User: Which surface of the bacterial SON protein does this 78-residue minibinder cover?

Target: MFTECREHLIEKLKGAGIRSKPYTSMKKLRASQEAHIGAVLFEEETFDRSGAKKLYSDQTGAQHKRRKVFSRETTFSVIIGDPDPKKTEEFFEAFLRALDKGIYIDGNYTPIEVVEAEWVDEDDSILKARVAVNVKVKFMGGVYKDTDFAKLTDVEVESVIKGKETQDGE

Starting binder: SEEEERIRAMFAGGLQRFLDFMARMEEKKKAVAGKLGKEEAREQRREDFRLEIRAVLRLVVVLARAAHEMEQLRRRQQ

Advisor: It covers a face of strands, including target I37, I79 and N134, plus neighbouring loops and a helix bearing M26, L29 and R30. Binder helix 2 supplies most of the contact, including salt bridges to target E44 and E118, while helix 1 reaches target R30. All structures and binding changes here come from computation, not experiment.

User: What do binder edits I53->W and V60->Y do together?

Advisor: The mutant ranks lower, so the start remains the running best. On helix 2, W53 keeps target N134 but trades M26 and L41 for E118. Y60 retains target I37 and adds a hydrogen bond to the L29 backbone. One or both rings may be too bulky here.

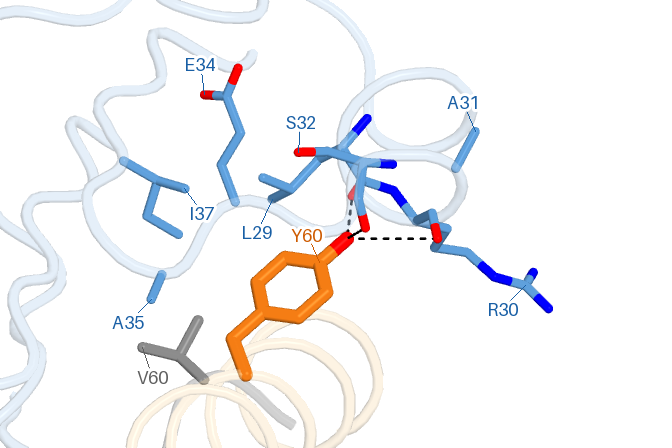
V60->Y near target L29 and I37, with the old side chain gray, the new one orange and target residues blue. Here and below, any dashes link polar atoms that lie close in one sampled model; a bond that most other predictions lack is treated as absent in the text.

User: And F49->R?

Advisor: It brings a large predicted gain and becomes the running best. F49 on helix 2 lies against target E43 and S77, whereas arginine hydrogen-bonds to the backbone of target F42. Binder E52, L57 and V60 also find new contacts, so the benefit may extend beyond that bond.

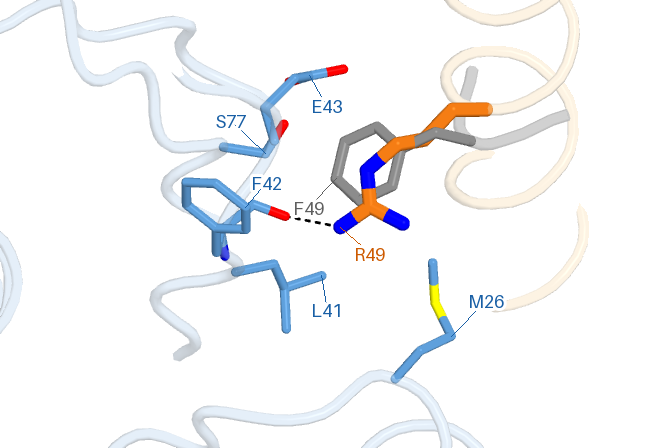
F49->R beside target F42, E43 and S77.

User: What about F11->R with A64->V?

Advisor: This ranks higher, and both edits carry forward. On helix 1, F11 has no lasting contact, but R11 hydrogen-bonds to the target backbone at R30 and S32. On helix 2, V64 keeps target A35 and exchanges Q33 and E34 for I37, G81, D82 and P83, plausibly filling more space. The binder also shifts, and neither edit can be credited alone.

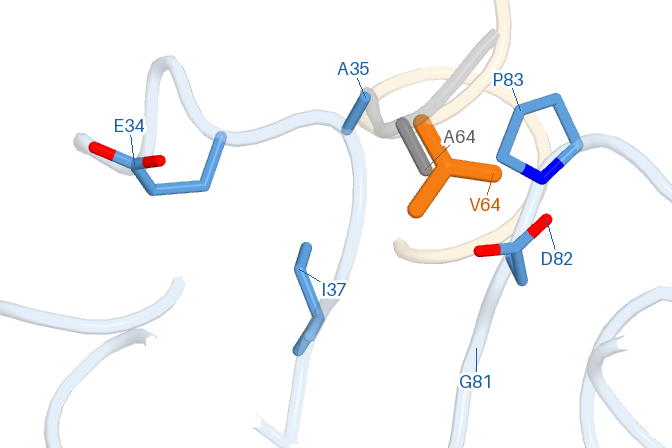
A64->V among target A35, I37 and P83, with the old binder overlaid on the new pose.

User: How do R49->K and A67->I fare?

Advisor: They are predicted to be neutral together and are not kept. K49 stays against target E43 but loses the F42 bond. I67, on helix 2, extends alanine's contact with target E34 and A35 to S32 and Q33. The effects may cancel, or both may be small.

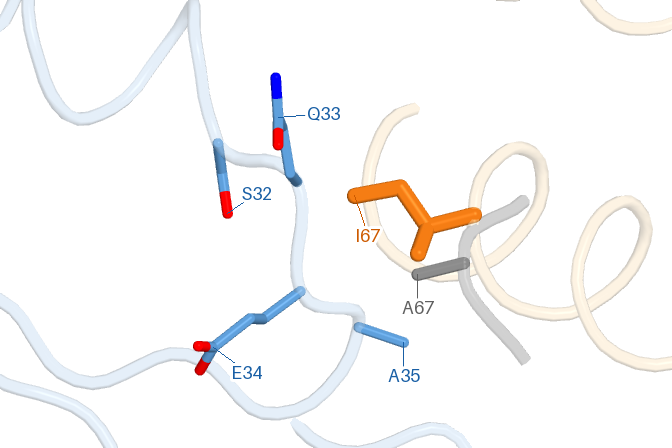
A67->I along target S32, Q33, E34 and A35.

User: What happens with R11->W and R46->Y?

Advisor: This mutant is expected to be a weaker binder and is dropped. W11 loses the backbone bonds to target R30 and S32. Y46, on helix 2, replaces a salt bridge to target E44 with a hydrogen bond to K136. Losing either arginine could be responsible.

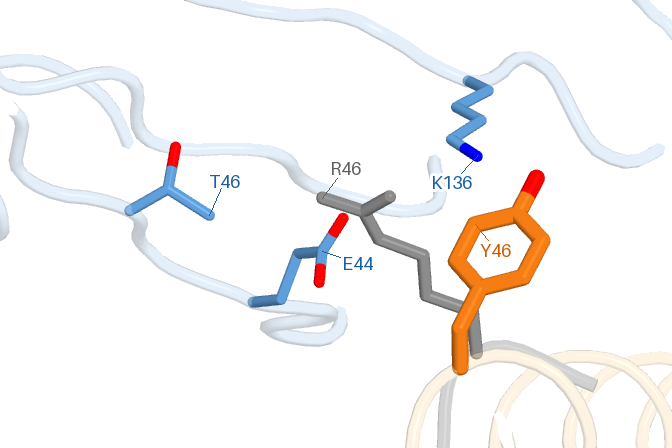
R46->Y near target E44 and K136.

User: And I53->L with V60->S?

Advisor: It ranks far lower than the running best. L53 leaves target S77 for M26, L41 and I79, keeping N134. V60 nestles among target L29, I37 and A132, whereas serine only grazes Q33 and E34. The binder shifts and its R11 bonds disappear. A small polar residue probably suits that hydrophobic patch poorly, though its effect isn't isolated.

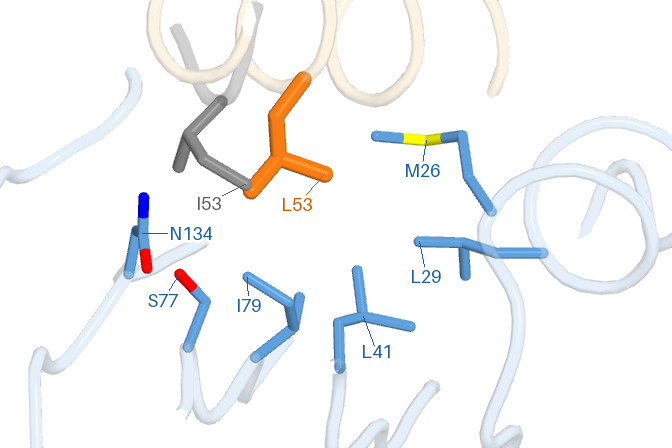
I53->L among target M26, L41, I79 and N134.

User: What about L57->I and L59->F?

Advisor: These helix 2 edits give a large predicted loss. I57 keeps target I79, V120 and N134 but loses A132 and V133, while F59 meets target R30 as leucine does. Isoleucine branches closer to the backbone and may fit the strands less well, although F59 could also contribute.

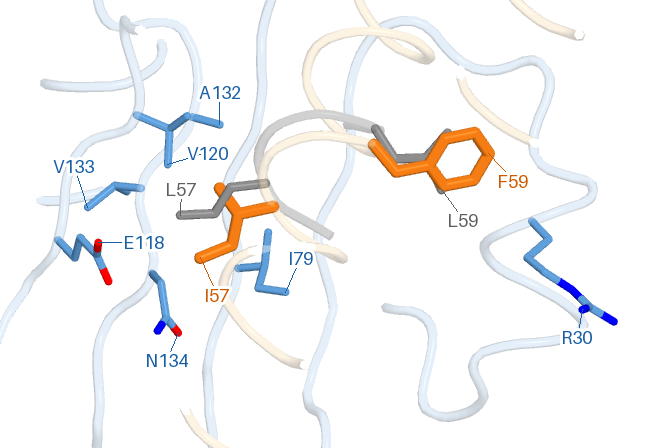
L57->I and L59->F with target R30, I79, V120 and A132.

User: How does L15->Q compare?

Advisor: It ranks about level, so L15 stays. This helix 1 leucine rests against target R30, and glutamine hydrogen-bonds to that residue's backbone instead, apparently an even exchange.

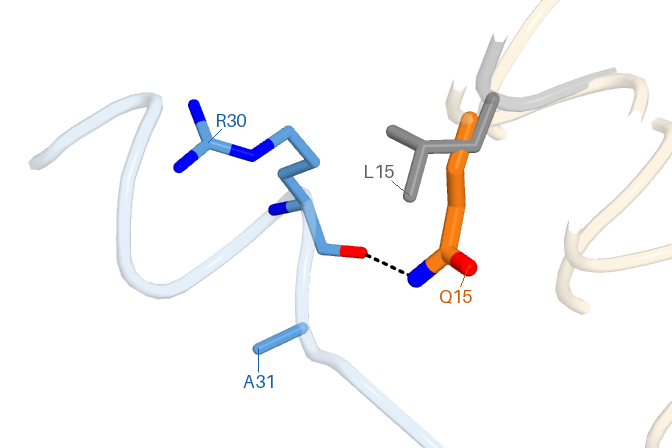
L15->Q beside target R30 and A31.

User: And E71->Q?

Advisor: The edit is predicted to be neutral and is left out. E71 on helix 2 has no steady partner, and glutamine merely brushes target A35, so this charge seems unimportant.

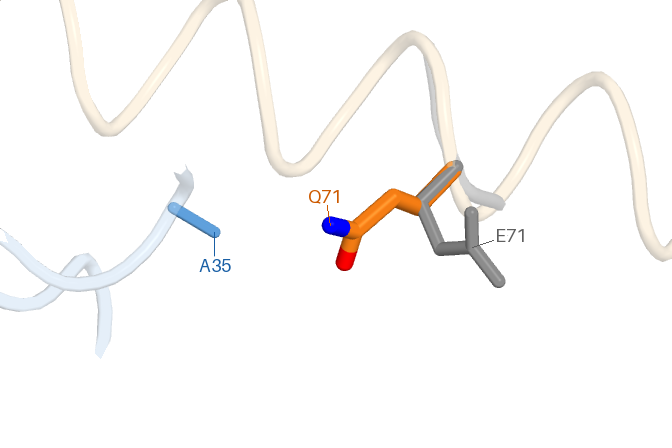
E71->Q near target A35.

User: What comes of R54->M with A67->L?

Advisor: The pair is predicted to be strongly deleterious. M54 on helix 2 still touches target E118 but cannot form arginine's salt bridge. L67 only skims target A35 and P83, where alanine sits against E34 and A35. The binder moves and loses its R11 backbone bonds. Lost charge, added bulk or both could explain it.

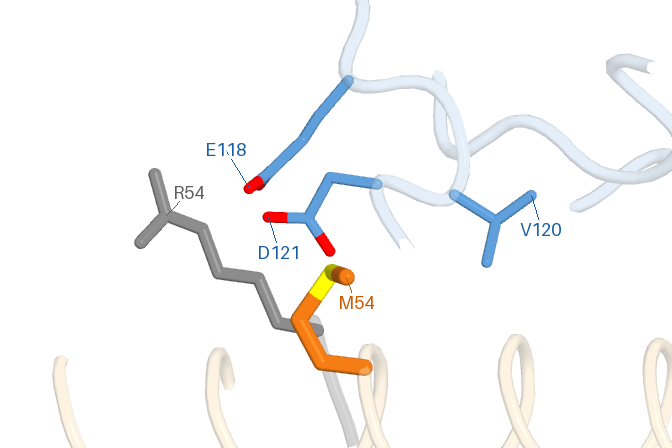
R54->M near target E118 and V120.

User: What about R58->E?

Advisor: Predicted binding is essentially unchanged, and R58 stays. This helix 2 arginine only lightly touches target V120 and D123, and glutamate has no persistent contact, which probably explains why reversing the charge is tolerated.

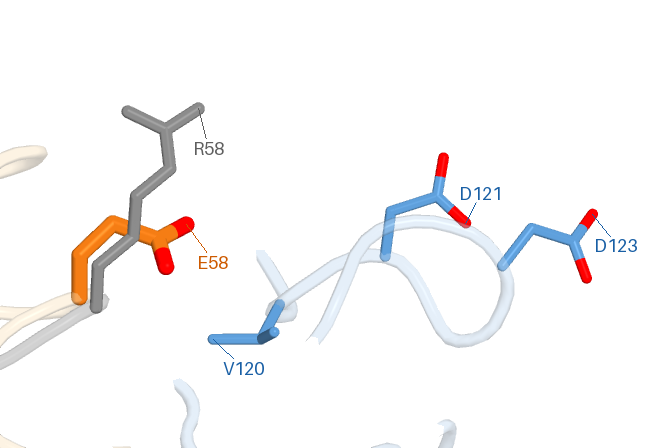
R58->E near target V120, D121 and D123.

User: And A12->R?

Advisor: It ranks alongside the running best and is not adopted. Neither side chain at this helix 1 position steadily engages the target.

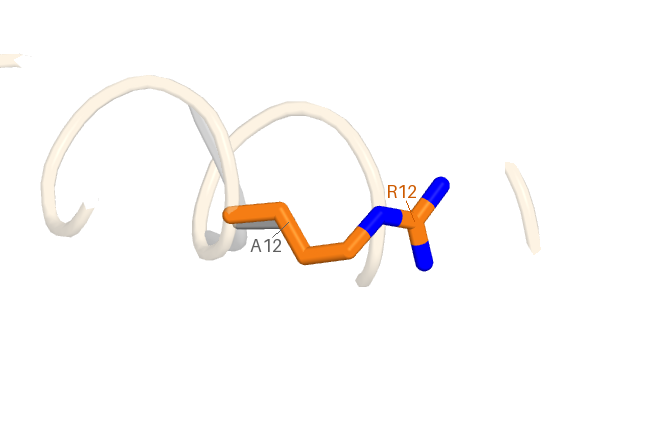
A12->R, with no target residue close enough to draw.

User: How about R11->K with R54->E?

Advisor: A much weaker binder is expected. K11 leans on target Q33 instead of bonding to the backbone of R30 and S32. E54 loses contact with target E118, whose like charge may repel it. Binder I53 and L57 also lose contacts, and the two edits' shares cannot be separated.

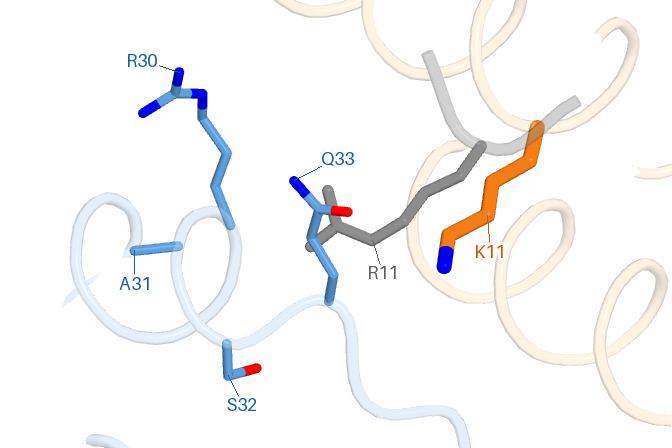
R11->K beside target R30, S32 and Q33.

User: What do R49->F and V61->L do?

Advisor: They rank about the same as the running best, which stands. F49 gives up the backbone bond but lies against target M26, F42 and E43. L61 on helix 2 keeps target V131 and swaps V120 for A35. The pose shifts and binder R11 loses its bonds, so the contacts don't readily explain the even result.

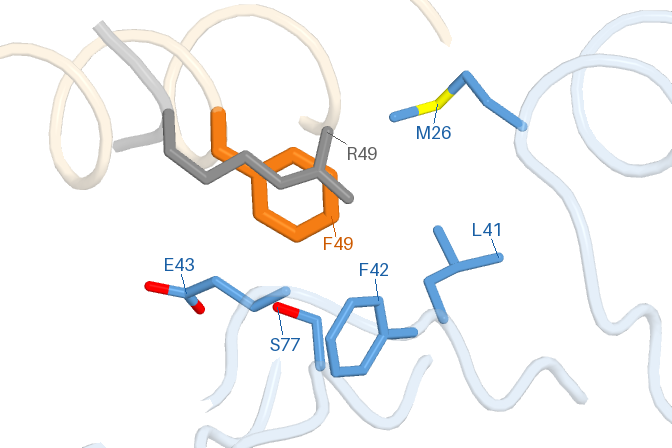
R49->F near target M26, F42 and E43.

User: And R49->M with R54->H?

Advisor: There is no clear predicted gain or loss, and neither is kept. M49 touches target E43 without bonding to F42. H54 replaces the salt bridge to target E118 with a hydrogen bond, perhaps an adequate substitute.

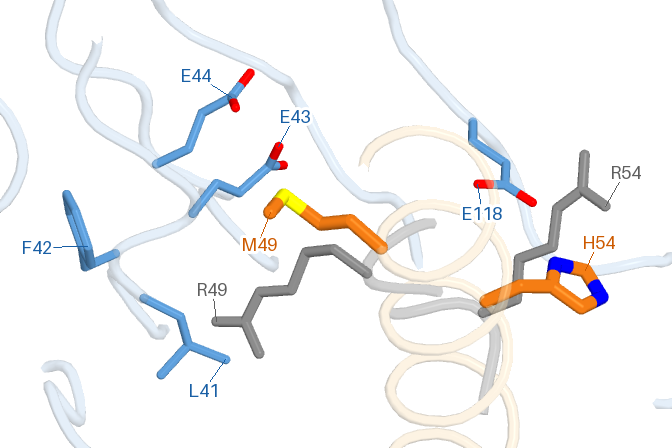
R49->M and R54->H with target F42, E43 and E118.

User: What about R54->H alone?

Advisor: It is also predicted to be neutral, so R54 stays. Histidine again hydrogen-bonds to target E118, suggesting that a polar partner suffices. Comparison with the previous mutant implies that methionine at binder position 49 costs little too.

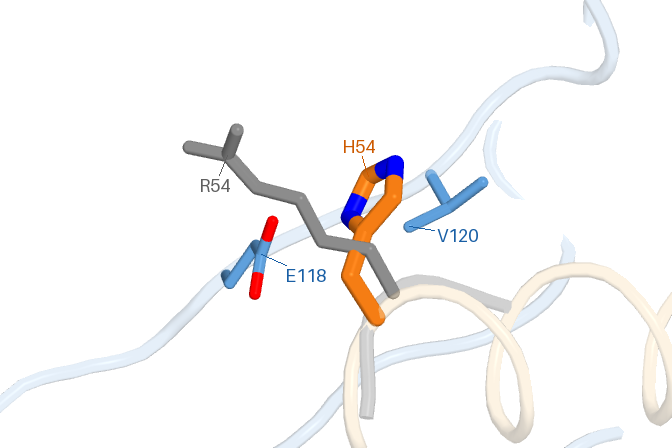
R54->H beside target E118 and V120.

User: How do L19->D and R49->F fare?

Advisor: The mutant ranks higher and becomes the running best. On helix 1, L19 simply touches target R30, whereas aspartate forms a salt bridge with it. F49 trades the backbone bond for contact with target F42, E43 and S77. The new charge pair is a plausible cause, but D19 never appears alone.

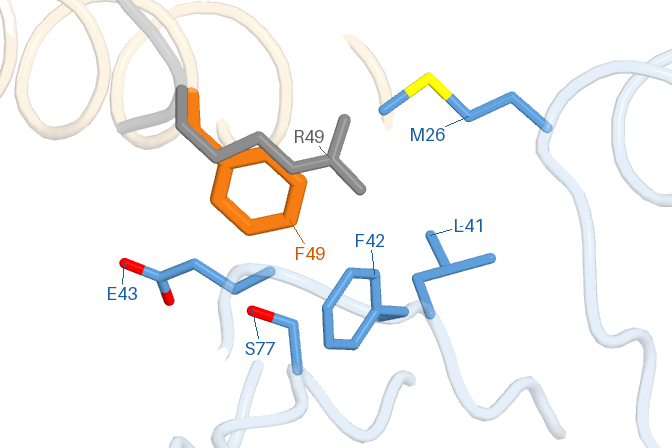
R49->F against target F42, E43 and S77.

User: And A12->R with L57->M?

Advisor: The ranking hardly moves, and neither carries forward. R12 again finds no steady partner. M57 exchanges target I79 for E118 while retaining V120, A132, V133 and N134. Its flexible chain seems to preserve the reach that isoleucine lacks.

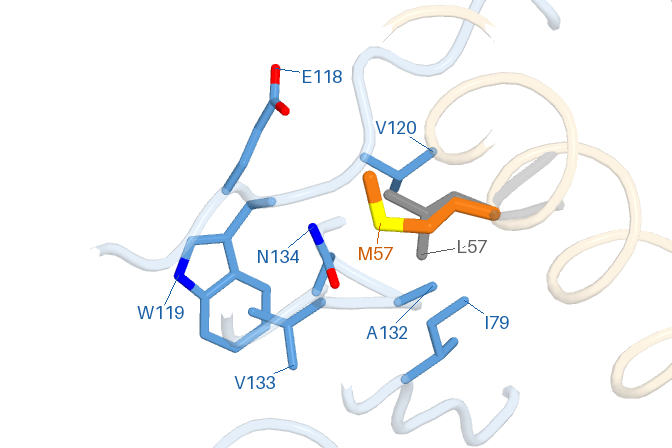
L57->M among target E118, V120, A132 and V133.

User: Which design is best overall?

Advisor: The one carrying F11->R, L19->D and A64->V, with position 49 back to phenylalanine. It ranks far higher than the start, and its interface is confidently predicted.

Final binder: SEEEERIRAMRAGGLQRFDDFMARMEEKKKAVAGKLGKEEAREQRREDFRLEIRAVLRLVVVLVRAAHEMEQLRRRQQ

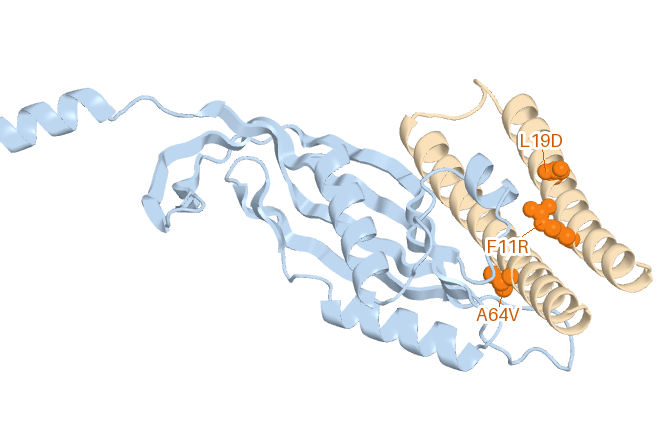
The final complex, with the target pale blue, the binder pale orange and side chains that differ from the start as orange spheres.

User: What does this target want from a binder?

Advisor: The predictions favor a hydrophobic face of moderately sized side chains on binder helix 2: I53 by target N134, leucine or methionine at 57 reaching target A132 and V133, V60 against target L29 and I37, and V64 by target A35 and P83.

Around it, they favor polar partners: binder R11 for the target backbone near S32, D19 for target R30, R46 for target E44, and arginine or histidine at 54 for target E118. Binder position 49 depends on context, since arginine helps the start greatly but seems replaceable later. Positions 12, 15, 58 and 71 tolerate the edits tried.

They disfavor large aromatics at binder 53 and 60 together, serine at 60, isoleucine at 57 alongside phenylalanine at 59, and removing the polar partner of target E118. Mutants replacing binder R11 also rank lower. All these warnings come from paired edits, so the blame on any single residue remains an inference.